Side-chain preferences of a nanobody against a NIPSNAP family protein

The surface covered by the nanobody in this study comprised a helical stretch of the target, a NIPSNAP family containing protein from Streptomycetaceae, together with a neighbouring strand. The helical part presented leucines and aromatic rings among polar and acidic side chains, while the strand offered backbone groups for hydrogen bonding. All structures and effects on binding described here were computed, and none was measured.

Target sequence: MNADGHVHILDQVTLTNDQVSLWLGQFHDRYLPGALGRGMHLDRVWRSPAGRDATTVHILWTLPGIRAFYAMRGAAGADPSVAAFWAATDGYALDRGRRALQPTIPTPTTAPDAETSPGSSARPTPAASTGANA

Starting nanobody sequence: QVQLVETGGGLVQPGGSLKLSCAASGSIFDFWSMGWYRQAPGKQRELVATMFLGDPYISEDSVKGRFTISRDNAKNTVYLQMNSLKPEDTAVYYCNALDRRRRNKQYWGQGTQVTVSS

Residues were numbered sequentially along each chain, without an antibody numbering scheme. In the starting model, CDR1 of the nanobody placed Trp32 along the target strand from Leu42 to Val45 and Ser33 against His28. CDR2 covered the helical surface from Ser21 to Asp29, and CDR3 reached Leu32, Leu36, His41 and Leu42. Each candidate was made from the best design so far and compared with it.

The first candidate combined D55T in CDR2 with R103P in CDR3 and was strongly disfavored by the calculation. Nanobody Asp55 had formed a hydrogen bond with target Ser21 and a salt bridge with Arg47, whereas Arg103 had only grazed target His41. The variant could not be placed reliably on the target, so its contacts were unknown. Threonine removed a charge and introduced branching near the backbone, and proline may have constrained CDR3, but the two effects could not be separated.

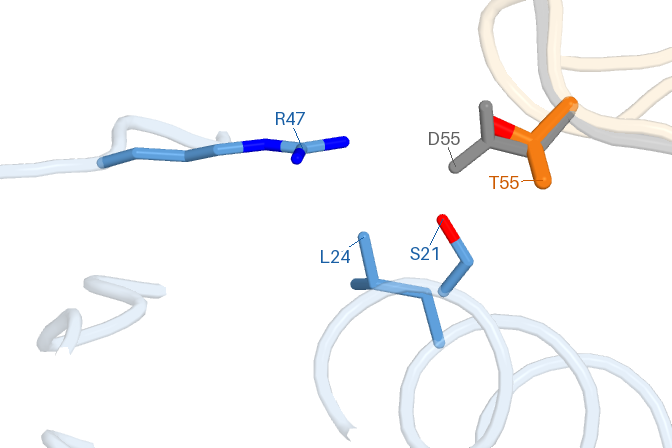
D55T laid onto the earlier design's pose near target Ser21, Leu24 and Arg47, with the old side chain in gray, the new one in orange and target residues in blue. Throughout, dashed lines are the polar contacts of just the one model drawn; the text follows the consensus of the predictions, so the two can differ.

The CDR2 mutation F52G underperformed by a wide margin in silico. The ring of nanobody Phe52 had rested among target Leu24, Phe27, His28 and Leu42, spanning the helix and the strand. With glycine, no dependable binding geometry emerged. Removing the side chain presumably left this largely hydrophobic patch unfilled and may also have loosened the loop.

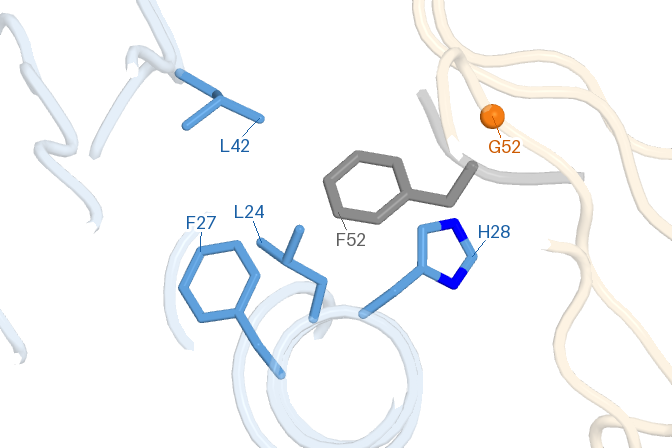
F52G superimposed on the earlier design's pose, with target Leu24, Phe27, His28 and Leu42.

S33G, in CDR1, was heavily disfavored by the calculation. Nanobody Ser33 had lain against target His28 and hydrogen-bonded to it, whereas glycine made no persistent contact. Nanobody Leu53 also lost its contact with target Leu24. The size of the penalty suggested that a small hydroxyl, well placed beside the histidine ring, could matter as much as a large hydrophobic group.

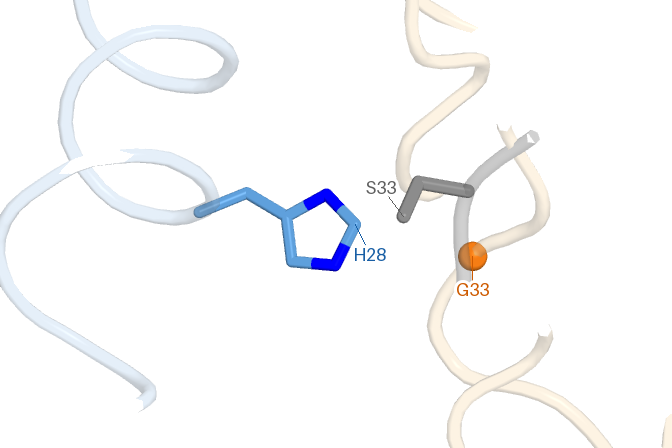
S33G beside target His28.

Pairing S33N with N104V in CDR3 gave a candidate that greatly underperformed in silico. Nanobody Asn104 had contacted target Leu36, His41 and Leu42 and hydrogen-bonded to the Leu42 backbone, a bond that a valine side chain cannot make. Asparagine at position 33 remained polar but may have been too large for the space beside His28. The modelled complex was too uncertain to show whether either explanation applied.

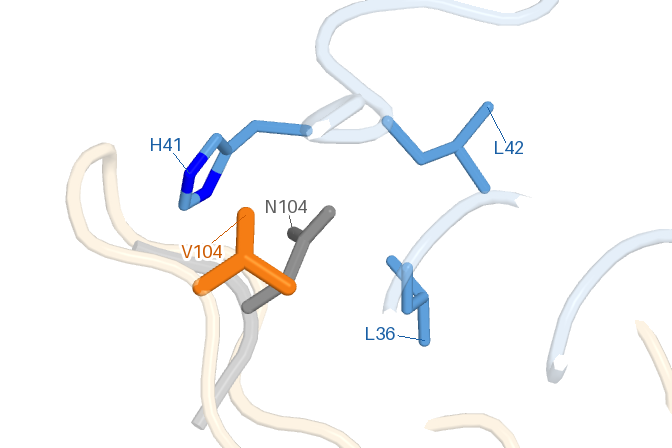
N104V overlaid on the earlier design's pose, with target Leu36, His41 and Leu42.

With F52V, the candidate was markedly disfavored by the calculation, and no trustworthy arrangement of the two proteins was found. Valine kept nanobody position 52 hydrophobic, but its short, branched side chain probably could not reach across target Leu24, Phe27, His28 and Leu42. Taken with the glycine result, this suggested that the site needed the size or flat shape of the phenylalanine ring.

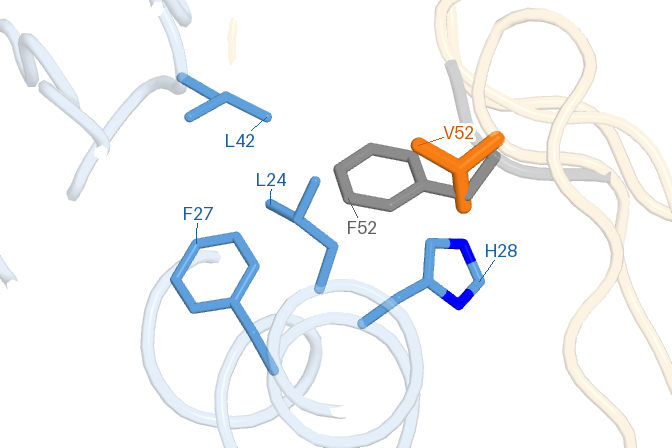
F52V placed on the earlier design's pose among target Leu24, Phe27, His28 and Leu42.

The candidate carrying S59R in CDR2 and K105R in CDR3 outperformed the starting design in silico. Nanobody Ser59 had scarcely reached target Asp29, while the longer, positively charged arginine lay against it and formed a salt bridge. Position 105 made no sustained target contact as either lysine or arginine, and nanobody Leu53 lost its contact with target Leu24. The new charge pair was the likeliest source of the gain, although neither mutation was tested alone. Both were carried forward in the best design so far.

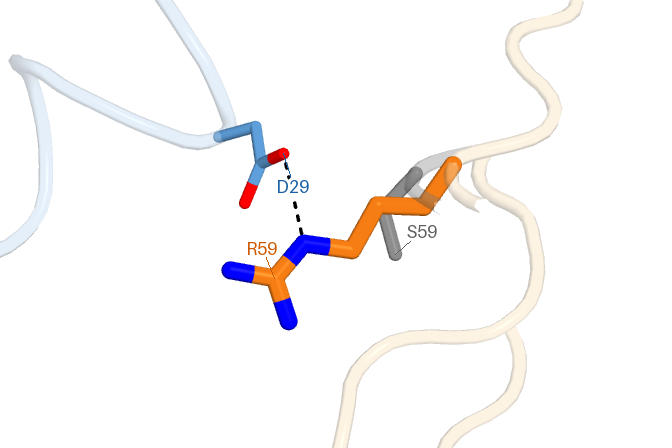
S59R beside target Asp29.

S33H together with N104K was strongly disfavored by the calculation. In the best design so far, nanobody Ser33 hydrogen-bonded to target His28, and Asn104 bonded to His41 as well as to the Leu42 backbone. The variant yielded no credible complex. Histidine may have crowded His28, and lysine, being longer and unable to accept a hydrogen bond through its side chain, was a poor mimic of the amide. Either mutation could have been responsible.

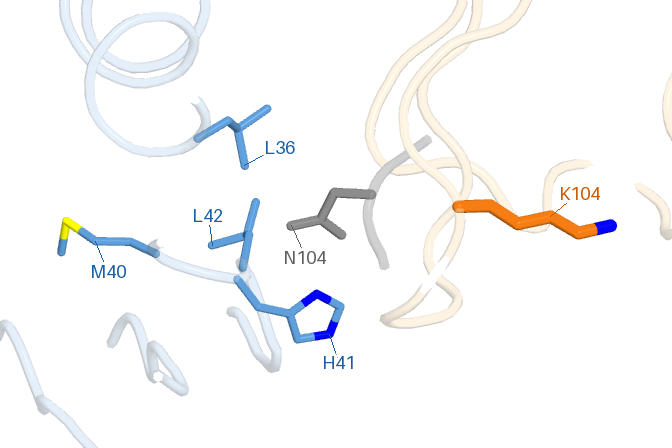
N104K laid onto the earlier design's pose, with target Leu36, Met40, His41 and Leu42.

R100K, in CDR3, performed about as well in silico as the best design so far and was not retained. Nanobody Arg100 had only brushed target His41, and lysine made similarly faint contact with His41 and Leu42. Nanobody Leu53 regained its contact with target Leu24 without evident benefit. Exchanging one basic side chain for another at the margin of the interface appeared to matter little.

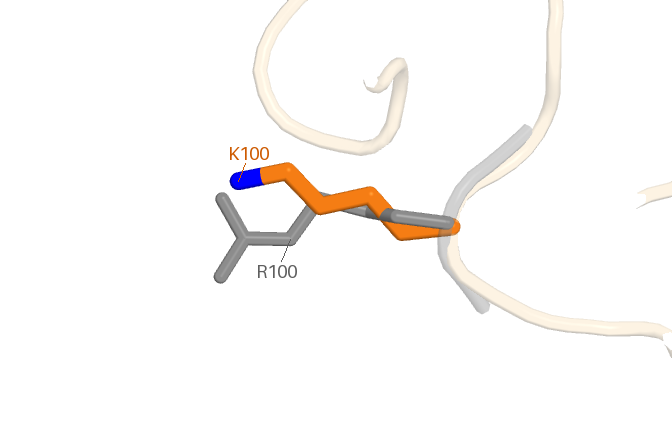
R100K, with no target residue close enough to be drawn.

The mutation D55L was favored by the calculation. Nanobody Asp55 had contacted target Ser21, hydrogen-bonded to it and paired with Arg47. Leucine gave up both polar interactions but lay against Ser21 and Leu24, and the neighbouring nanobody Leu53 again met Leu24. Extending the hydrophobic cover over the helix plausibly outweighed polar bonds for which water could compete. The result also implied that loss of the aspartate was not enough to explain the outcome of D55T with R103P. Leu55 joined Arg59 and Arg105 in the best design so far.

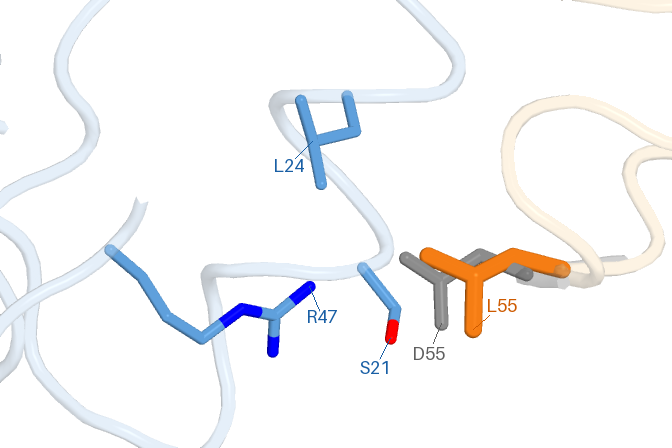
D55L with target Ser21, Leu24 and Arg47.

A candidate combining F52Y with N104V underperformed severely in silico, and its position on the target could not be established. Tyrosine preserved the ring at nanobody position 52 but added a hydroxyl that might have fitted poorly among target Leu24, Phe27, His28 and Leu42. Valine removed the amide that had bonded to His41 and the Leu42 backbone. Because N104V had also been present in an earlier, strongly disfavored pair, tyrosine could not be judged on this evidence.

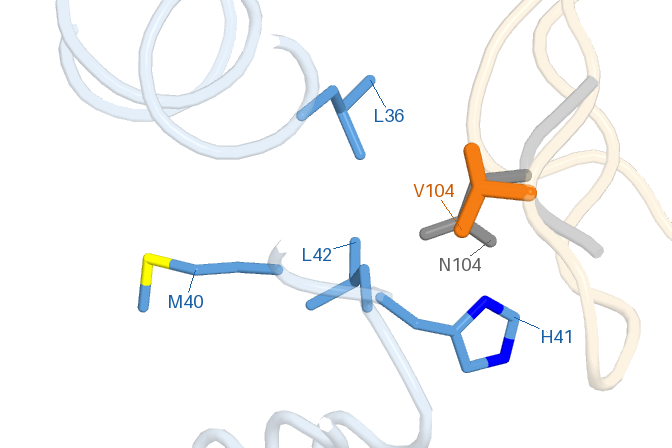
N104V superimposed on the earlier design's pose near target Leu36, Met40, His41 and Leu42.

Y57F, in CDR2, was disfavored by the calculation. Nanobody Tyr57 had lain over target Gly25 and Asp29, with a hydrogen bond to the latter. Phenylalanine kept only the Gly25 contact, and nanobody Leu55 lost touch with target Leu24. As the two side chains differ only by a hydroxyl, that group probably anchored the ring to Asp29 and helped to seat the surrounding loop.

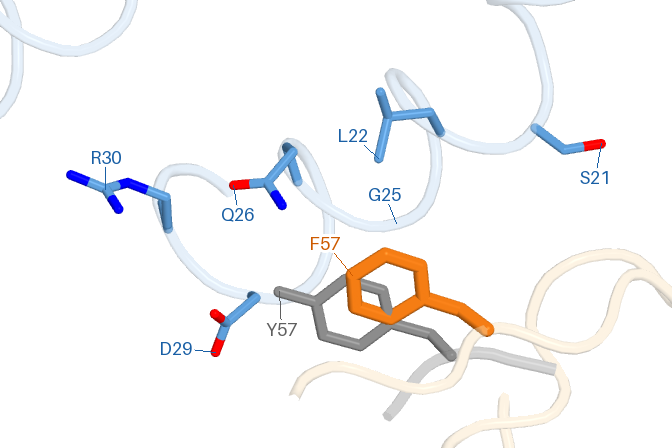
Y57F with target Ser21, Leu22, Gly25, Gln26, Asp29 and Arg30.

The calculation was essentially indifferent to F29S in CDR1, which was not kept. Neither phenylalanine nor serine at this nanobody position made lasting contact with the target, which probably explained why so large a chemical change was tolerated. A hydrogen bond appeared between nanobody Tyr57 and target Gln26 but brought no clear advantage.

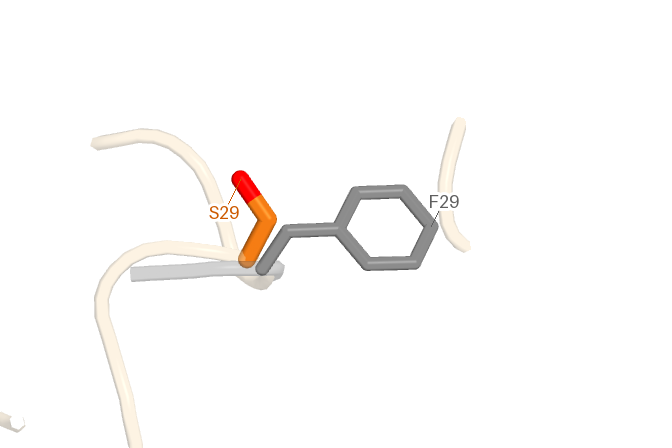
F29S, with no target residue near enough to be shown.

L53M in CDR2, combined with R103H, neither outperformed nor underperformed the best design so far in silico, and both were set aside. Methionine covered target Leu24 and Val45 as nanobody Leu53 had done, consistent with a site that accepted hydrophobic side chains of similar size. Histidine, like the arginine before it, only skimmed target His41. The backbone hydrogen bond from nanobody Arg102 to His41 disappeared at no apparent net cost.

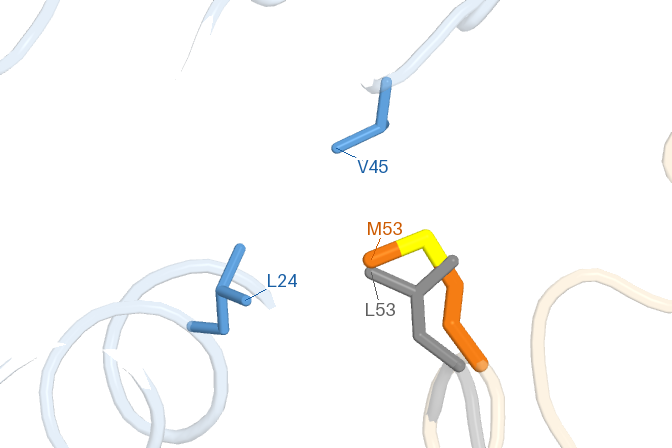
L53M with target Leu24 and Val45.

R102G, in CDR3, was neutral in the calculation and was not adopted. The backbone of nanobody Arg102 had hydrogen-bonded to target His41, which glycine hardly reached. Nanobody Arg103 came to rest against His41, while Asn104 lost its bond to that residue and Arg59 lost its close packing against Asp29. The contacts around His41 thus seemed able to rearrange with little consequence.

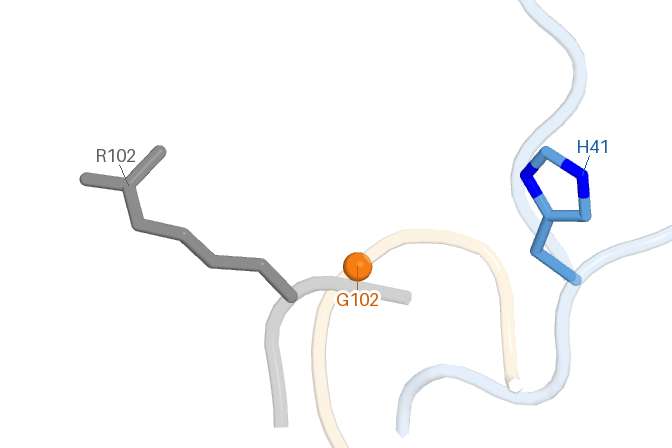
R102G beside target His41.

The pair T50I in CDR2 and L98V in CDR3 underperformed in silico. Isoleucine lay against target His28 as nanobody Thr50 had. Leu98 had covered target Leu32 and Leu36, whereas the shorter valine made only glancing contact with His28 and Leu36. Elsewhere, nanobody Leu55 lost its contact with Leu24, Arg59 its packing against Asp29, and Arg102 its backbone bond to His41. Reduced hydrophobic reach at position 98 was a plausible cause, although the added bulk at position 50 could also have displaced the nanobody.

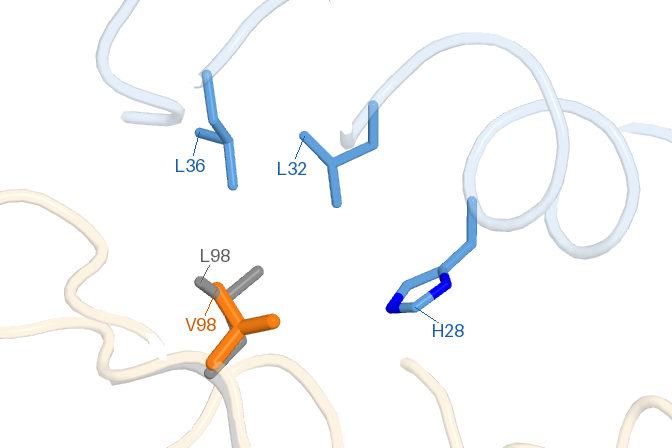
L98V with target His28, Leu32 and Leu36.

The best design overall carried D55L, S59R and K105R. It outperformed the starting nanobody by a wide margin in silico, and its interface was predicted with confidence.

Final nanobody sequence: QVQLVETGGGLVQPGGSLKLSCAASGSIFDFWSMGWYRQAPGKQRELVATMFLGLPYIREDSVKGRFTISRDNAKNTVYLQMNSLKPEDTAVYYCNALDRRRRNRQYWGQGTQVTVSS

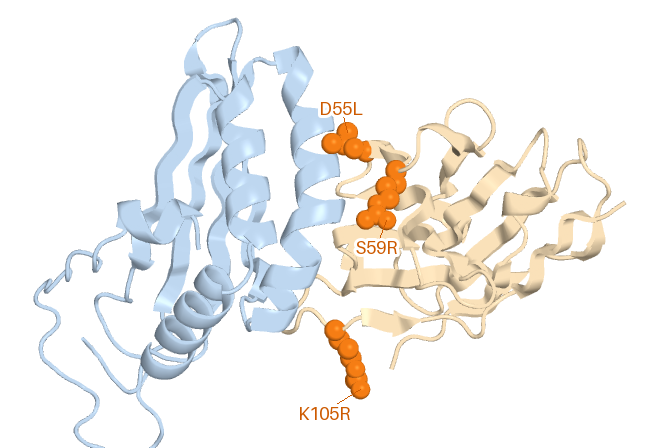
The final complex, with the target in pale blue, the nanobody in pale orange and the side chains that differ from the start as orange spheres.

Overall, the predictions favored a binder that covered the hydrophobic parts of this surface while supplying polar partners for target His28 and Asp29. On the nanobody, this meant phenylalanine at position 52 between helix and strand, leucine or methionine at 53, and leucine in preference to aspartate at 55, all gathered around target Leu24. His28 was best served by serine at 33, and Asp29 by tyrosine at 57 and probably arginine at 59. Asn104 at the Leu42 backbone and Leu98 over Leu32 and Leu36 appeared worth keeping, although both were altered only in pairs, and Trp32 lined the strand but was never varied. Nanobody positions 29, 100 and 102 tolerated the substitutions tried. The predictions argued against shrinking Phe52 or removing the hydroxyl of Ser33 or Tyr57 and, less certainly, against enlarging Ser33, replacing Asn104, shortening Leu98 or placing proline at 103.